Our target is a haloacid dehalogenase from a Thermoprotei archaeon, or possibly one domain of it: MFKRGCREEIDTRRFRAKLMLVMALLKELKLRVENNAEVVRRSRARLLERARVIRERFGESYAARLFKEARSYEVVEAHLRYVSALLERLLIRLETLVVAGSIFEAAALASQVVRELKRSLVYKMPQFGVVVDEVDRASRELVEVSRSAGYAPSKSVVSEEAKRILREAEALVASQEMENR

We start from this 63-residue minibinder: DEIDELLNADPSDGDEQAQQIAIARLYRLYRRSGDPEIRERARKKLRAFLKTEYGLADDDFDD

In silico complex, binder last:
Amino acid sequence: MFKRGCREEIDTRRFRAKLMLVMALLKELKLRVENNAEVVRRSRARLLERARVIRERFGESYAARLFKEARSYEVVEAHLRYVSALLERLLIRLETLVVAGSIFEAAALASQVVRELKRSLVYKMPQFGVVVDEVDRASRELVEVSRSAGYAPSKSVVSEEAKRILREAEALVASQEMENR
Amino acid sequence: DEIDELLNADPSDGDEQAQQIAIARLYRLYRRSGDPEIRERARKKLRAFLKTEYGLADDDFDD
Repeated sequence: MFKRGCREEIDTRRFRAKLMLVMALLKELKLRVENNAEVVRRSRARLLERARVIRERFGESYAARLFKEARSYEVVEAHLRYVSALLERLLIRLETLVVAGSIFEAAALASQVVRELKRSLVYKMPQFGVVVDEVDRASRELVEVSRSAGYAPSKSVVSEEAKRILREAEALVASQEMENR
Repeated sequence: DEIDELLNADPSDGDEQAQQIAIARLYRLYRRSGDPEIRERARKKLRAFLKTEYGLADDDFDD
């Protein structure tokens, strides 16, 4: 008769509410990432315009550093677009899992993907550190509740789903770049 | 003024995405504000949003 004790130790309504909070935090993070990507795009455009003016007035050699810096902004923007795509695919999958009632799997998946995001985004862009830490904390708390109550999904299943989301985000960015060309 | 707009937001107003953004911002305000009055207002507003969006009872979040 242990099945009932393990499942009833979790207040499902409270767990679901905190999962919805995690998803809301992810949506707000996606908005911040998208806004930053737009700022970077506009900064690159201004830098290119300045570089073209300097090239026309003073010659190619004087503008070369500005063009090199503009290429660096392009790399930063590409990374932010990848992170936005990652969050989009994650949110779509989390919403599907929630509708299916798979709230413990959703929490584990969110935690796993956020851990990967923390490494990739915060390392390159420390300004996201506080926001990502809040999402990470909230998702980890859910996983700890699930684990301590004996309801943790398979680590290999969660890891494979996280890898799939990463690959889907890469594909989405590649498709967007083809359309922009 | 951005904080005042957030603390005075109507939970039944706006689309689903706007409401979810408000939830995230209220949560961060609740966790991060140094002003106890603002934290309590944020907590109450957050509960109102969570009740409206998800039909949830009085759950709290760790400080």

The site is largely helical. The binder's second helix lies across the target's L21, A24, L25, K27 and E28 and reaches toward V130, E134 and R137. Its third helix and tail meet the target's R14, A17, K18 and M20. Every structure and binding effect here is computed, and none is measured.

Each variant is built on, and compared with, the best design so far, which we call the template. Swaps always refer to binder residues.

## Variant 1: R31K

We begin on the second helix, where the binder's R31 sits near another positive charge, the target's R137. The predicted verdict on R31K is neutral, so the template stays. The lysine only grazes the target's E134. It keeps the positive charge, which may be why so little changes.

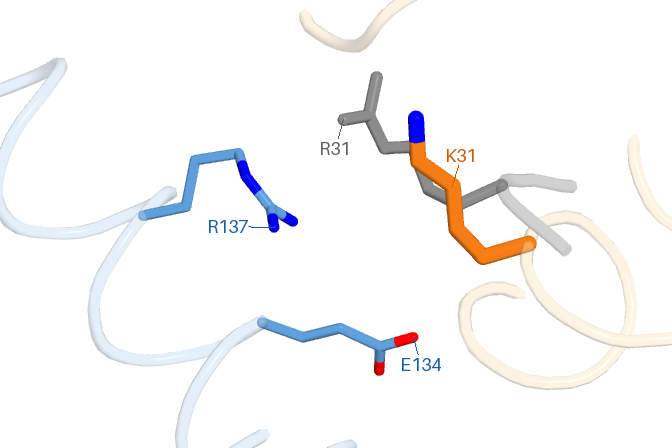
R31K beside the target's E134 and R137, with the old side chain gray, the new one orange and target residues blue. These views use one predicted model apiece and draw its polar contacts as dashes; the discussion ignores those that don't recur across predictions.

## Variant 2: A24W

The binder's A24, in the middle of that helix, nestles against the target's A24, L25 and E28. A24W is expected to lower affinity, and we drop it. The variant has no reliable modelled pose. Most likely the helices approach too closely here to admit a tryptophan.

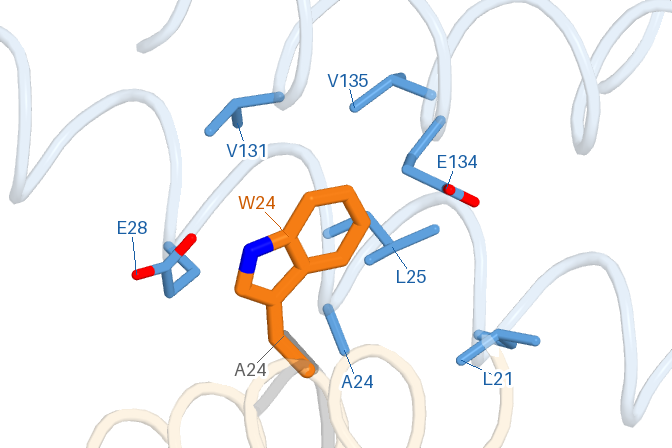
A24W laid onto the template's pose, among target residues including A24, L25 and E28.

## Variant 3: Q20F and D60E

The binder's Q20 rests against the target's A24 and K27 and hydrogen-bonds to that lysine. In the tail, D60 makes a salt bridge and a backbone hydrogen bond with the target's R14. Relative to the template, Q20F with D60E makes a poorer predicted binder, and we set it aside. Its placement is uncertain. Phenylalanine cannot supply glutamine's hydrogen bond, a plausible cost, but we cannot separate the swaps.

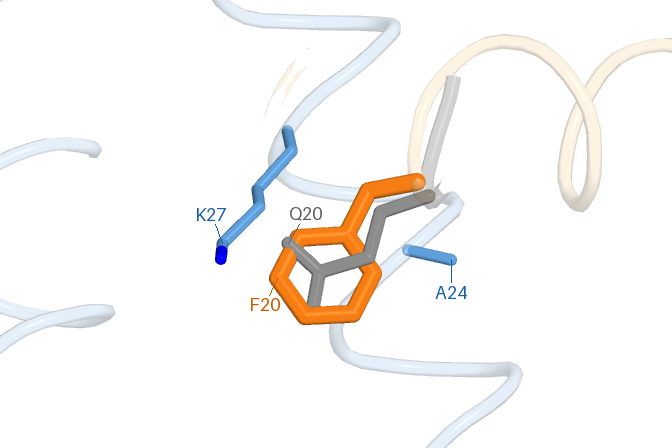
Q20F laid onto the template's pose, by the target's A24 and K27.

## Variant 4: L56M

L56, in the binder's tail, touches the target's A17. L56M is predicted to be an affinity-neutral change and is not kept. Methionine touches the same alanine, so one flexible hydrophobe apparently stands in for another. Elsewhere, the binder's R28 meets the target's E134, and its D60 loses the salt bridge to R14.

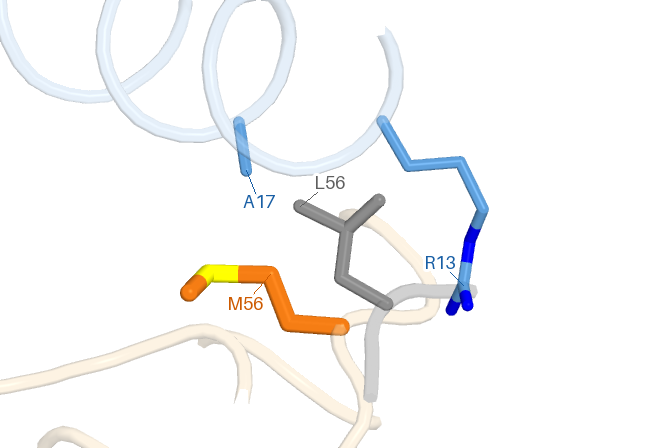
L56M with the target's R13 and A17.

## Variant 5: R32H and D60E

The binder's R32, on the second helix, leans on the target's V130 and forms a salt bridge with E134, while its D60 holds the target's R14. For R32H with D60E, the computed verdict is neutral, and the template is unchanged. Histidine touches both V130 and E134 and hydrogen-bonds to the latter. The longer E60 bridges to the target's R14 and K18. This looks like an even trade of polar contacts, and it points suspicion at Q20F in variant 3.

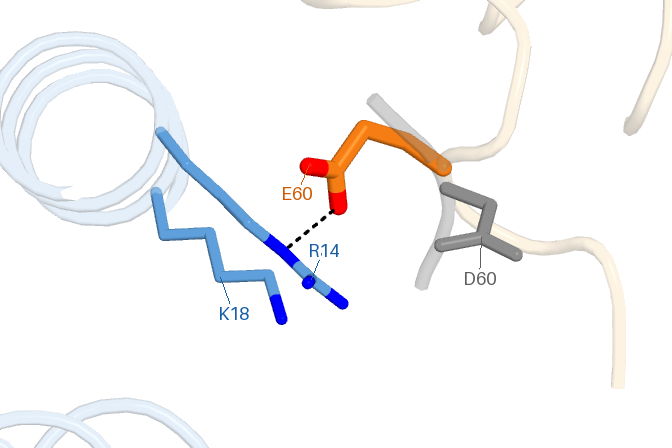
D60E with the target's R14 and K18.

## Variant 6: Q20H and A57V

We return to the binder's Q20, partner of the target's A24 and K27, and add a swap at A57, a tail residue with no lasting target contact. Q20H with A57V is expected to leave affinity intact, so neither is adopted. Histidine preserves both contacts and the hydrogen bond to K27, while valine stays clear of the target. Position 20 thus seems to accept a ring that can hydrogen-bond.

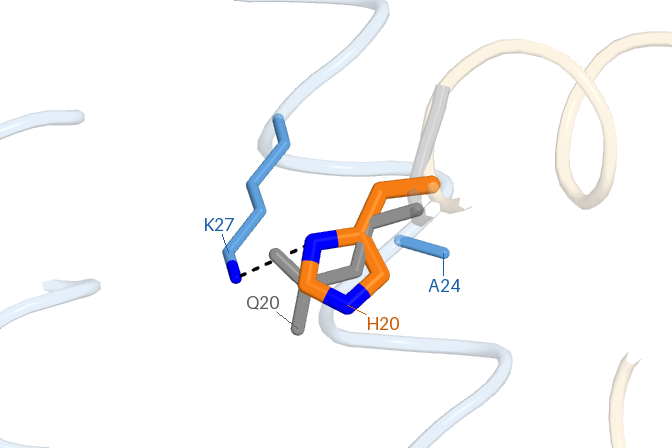
Q20H with the target's A24 and K27.

## Variant 7: I23L and F61A

On the second helix, the binder's I23 touches the target's A24. In the tail, F61 covers the target's K18 and L21. Together, I23L and F61A give a poorer predicted binder than the template and are discarded. No dependable pose emerges. Removing the ring sacrifices hydrophobic surface, and leucine reshapes the helix face, so either could be responsible.

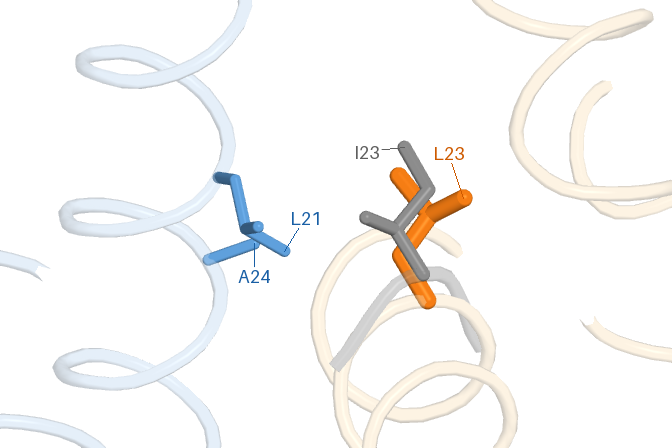
I23L laid onto the template's pose, near the target's L21 and A24.

## Variant 8: L50F

L50 sits on the binder's third helix without consistently reaching the target. L50F is predicted to be a strongly affinity-enhancing change, and it becomes the template. The ring lies against the target's A17 and M20, and the binder's neighbouring F49 now meets M20 too. The larger side chain probably fills space that leucine left open, burying a hydrophobic patch. Meanwhile, the binder's D60 ends up near the target's D11, another acid.

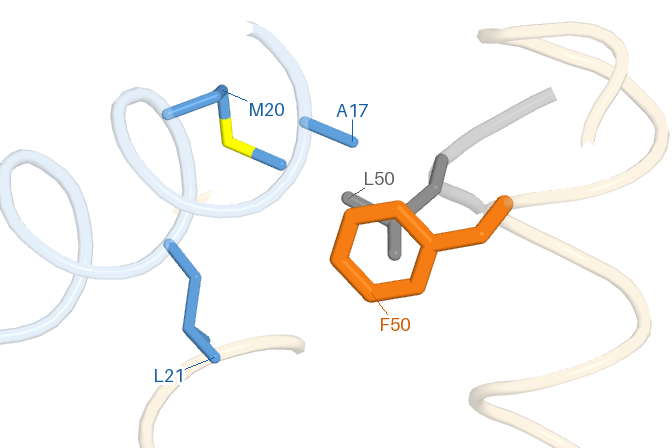
L50F with the target's A17, M20 and L21.

## Variant 9: Y54F

One turn along, the binder's Y54 now contacts the target's A17 and M20. Y54F receives a predicted verdict of neutral, and we retain tyrosine. Phenylalanine keeps both contacts and adds the target's R16. The hydroxyl appears dispensable, with the ring doing the work.

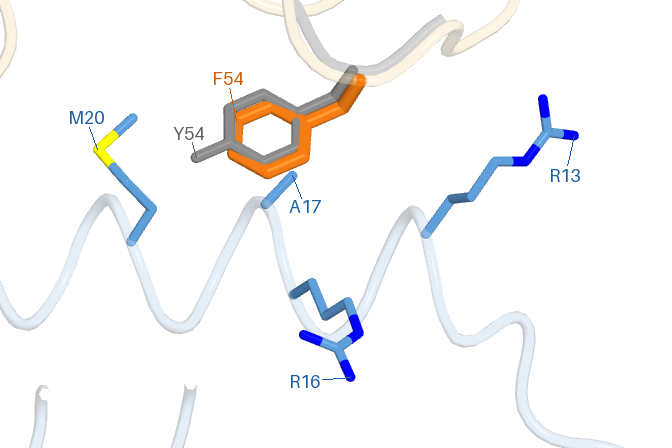
Y54F with the target's R13, R16, A17 and M20.

## Variant 10: R32H and D60E

This pair returns on the L50F template. The binder's R32 still engages the target's V130 and E134, but D60 now just sits near the target's D11. Here the pair is expected to raise affinity, and both swaps go forward. H32 again touches V130 and hydrogen-bonds to E134, and E60 makes a backbone hydrogen bond with the target's R14.

Why the difference from variant 5? Perhaps E60 now restores a contact that D60 had lost, although neither swap is tested alone.

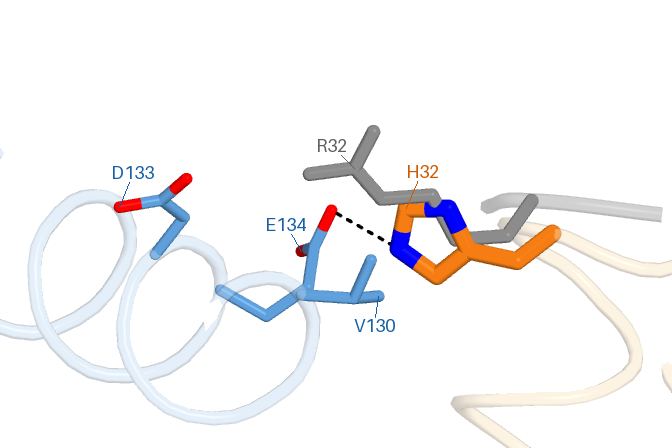
R32H with the target's V130, D133 and E134.

## Variant 11: A24I and R25M

The binder's A24 fits against the target's A24, L25 and E28, and its neighbour R25 forms a salt bridge with that glutamate. Compared with the template, A24I with R25M makes a far poorer predicted binder, which we reject. It cannot be placed with confidence. Isoleucine may crowd the interface, as tryptophan seemed to, and methionine has no charge to offer E28. We cannot apportion the loss.

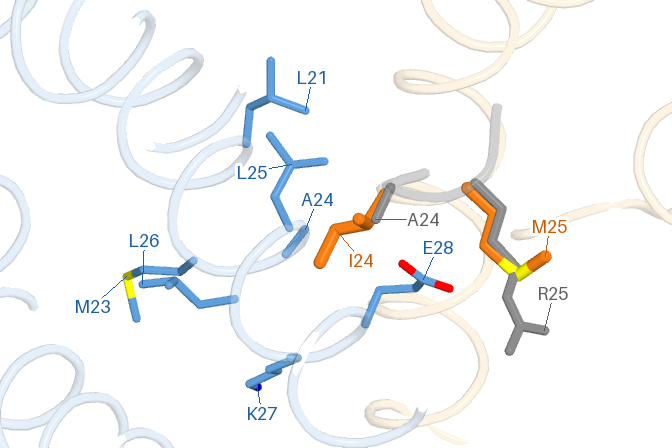
A24I and R25M laid onto the template's pose, facing target residues including A24, L25 and E28.

## Variant 12: L56D and E60Y

In the tail, the binder's L56 now lies along the target's R13 and R14, and E60 has its backbone hydrogen bond with R14. L56D with E60Y is predicted to reduce affinity sharply and goes no further. Aspartate merely brushes R14, while tyrosine settles against R14 and K18. The binder's D59 gains a salt bridge to R14, but its G55 loses a backbone hydrogen bond to R13. Losing leucine's packing, glutamate's charge, or both may unseat the tail.

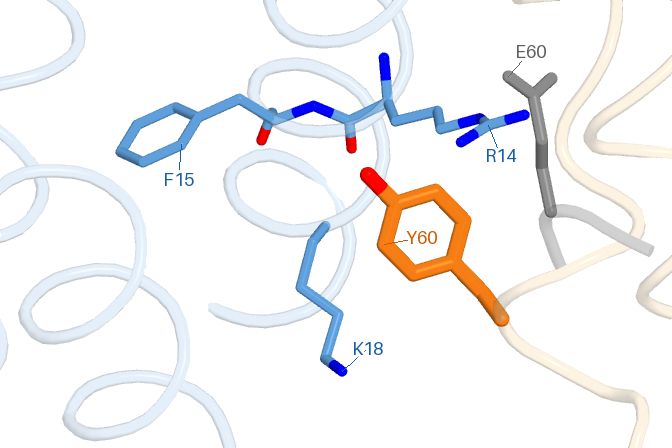
E60Y with the target's R14, F15 and K18, the old binder laid onto the new pose.

## Variant 13: R28L

On the second helix, the binder's R28 touches the target's L25 and V131 and forms a salt bridge with E28, while lying near the target's positive R32. The predicted verdict on R28L is a gain, and it joins the template. Leucine keeps the L25 and V131 contacts, and the binder's Y27 now reaches the target's E134. Suiting those hydrophobic neighbours and removing the repulsion probably outweigh the lost salt bridge.

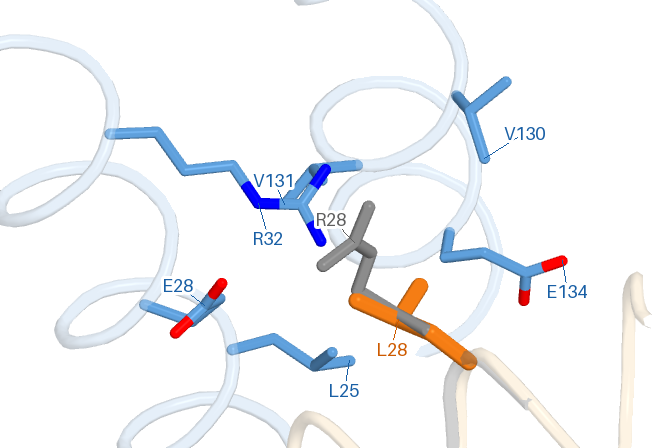
R28L among target residues including L25, E28, R32 and V131.

## Variant 14: D59E

The binder's D59, in the tail, has no persistent partner on the target. D59E is expected to leave affinity where it was, so aspartate stays. Glutamate finds no partner either, which fits an exposed position. Elsewhere, the binder's Y27 gains a hydrogen bond to the target's E134, while its E60 loses both a salt bridge to R13 and its closeness to D11.

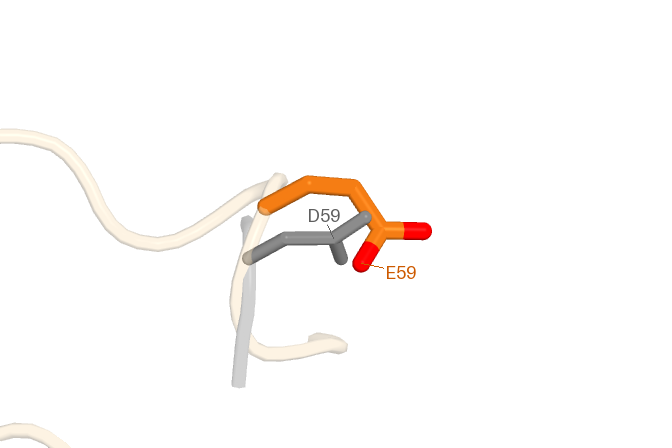
D59E, with no target residue near enough to draw.

## Variant 15: F49W

F49, on the binder's third helix, touches the target's M20. F49W yields a predicted binder equivalent to the template and is not taken up. Tryptophan makes no regular target contact, suggesting that the M20 contact from this position contributes little.

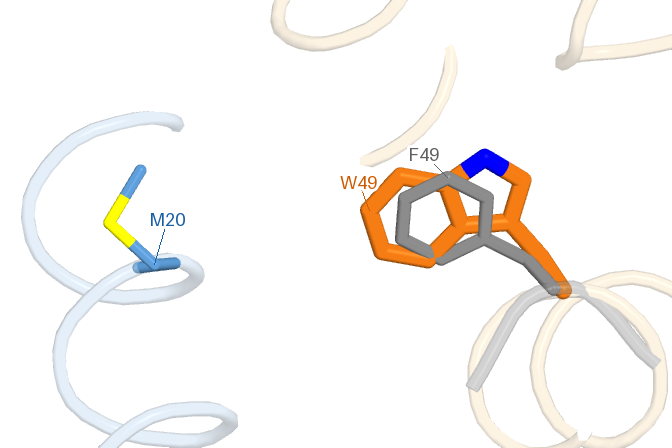
F49W near the target's M20.

## What this target wants

The best design carries L50F, R32H, D60E and R28L. It has a confidently modelled interface and is predicted to bind far better than the start: DEIDELLNADPSDGDEQAQQIAIARLYLLYRHSGDPEIRERARKKLRAFFKTEYGLADDEFDD

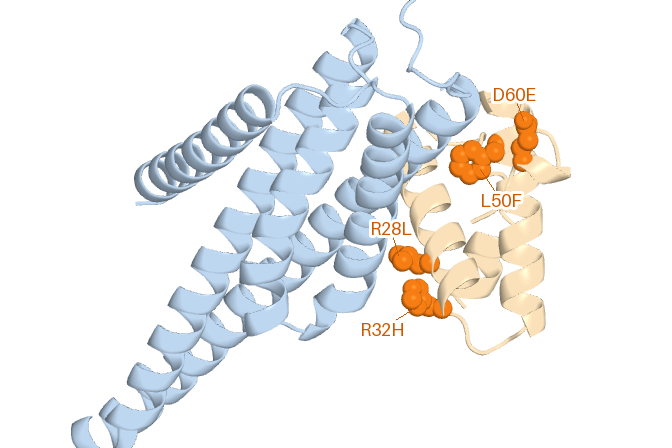
The final complex, with the target pale blue, the binder pale orange and side chains that differ from the start as orange spheres.

The predictions favor hydrophobic coverage of two target patches. Over A17 and M20, they favor phenylalanine at binder position 50, the largest single gain, with tyrosine or phenylalanine at 54. Against the target's L25 and V131, they favor leucine over arginine at 28.

Around these patches, the favored designs keep polar partners: glutamine or histidine at 20 for the target's K27, and arginine at 25 for its E28. Histidine at 32, facing the target's E134, and glutamate at 60, by its R13 and R14, help as a pair once F50 is present. Position 56 suits leucine or methionine, while conservative swaps at 31, 49 and 59 matter little.

Above all, the predictions argue against bulk at binder position 24, where alanine fits closely. More tentatively, since these swaps came in pairs, they warn against nonpolar residues at 20 and 25, I23L with F61A, and L56D with E60Y.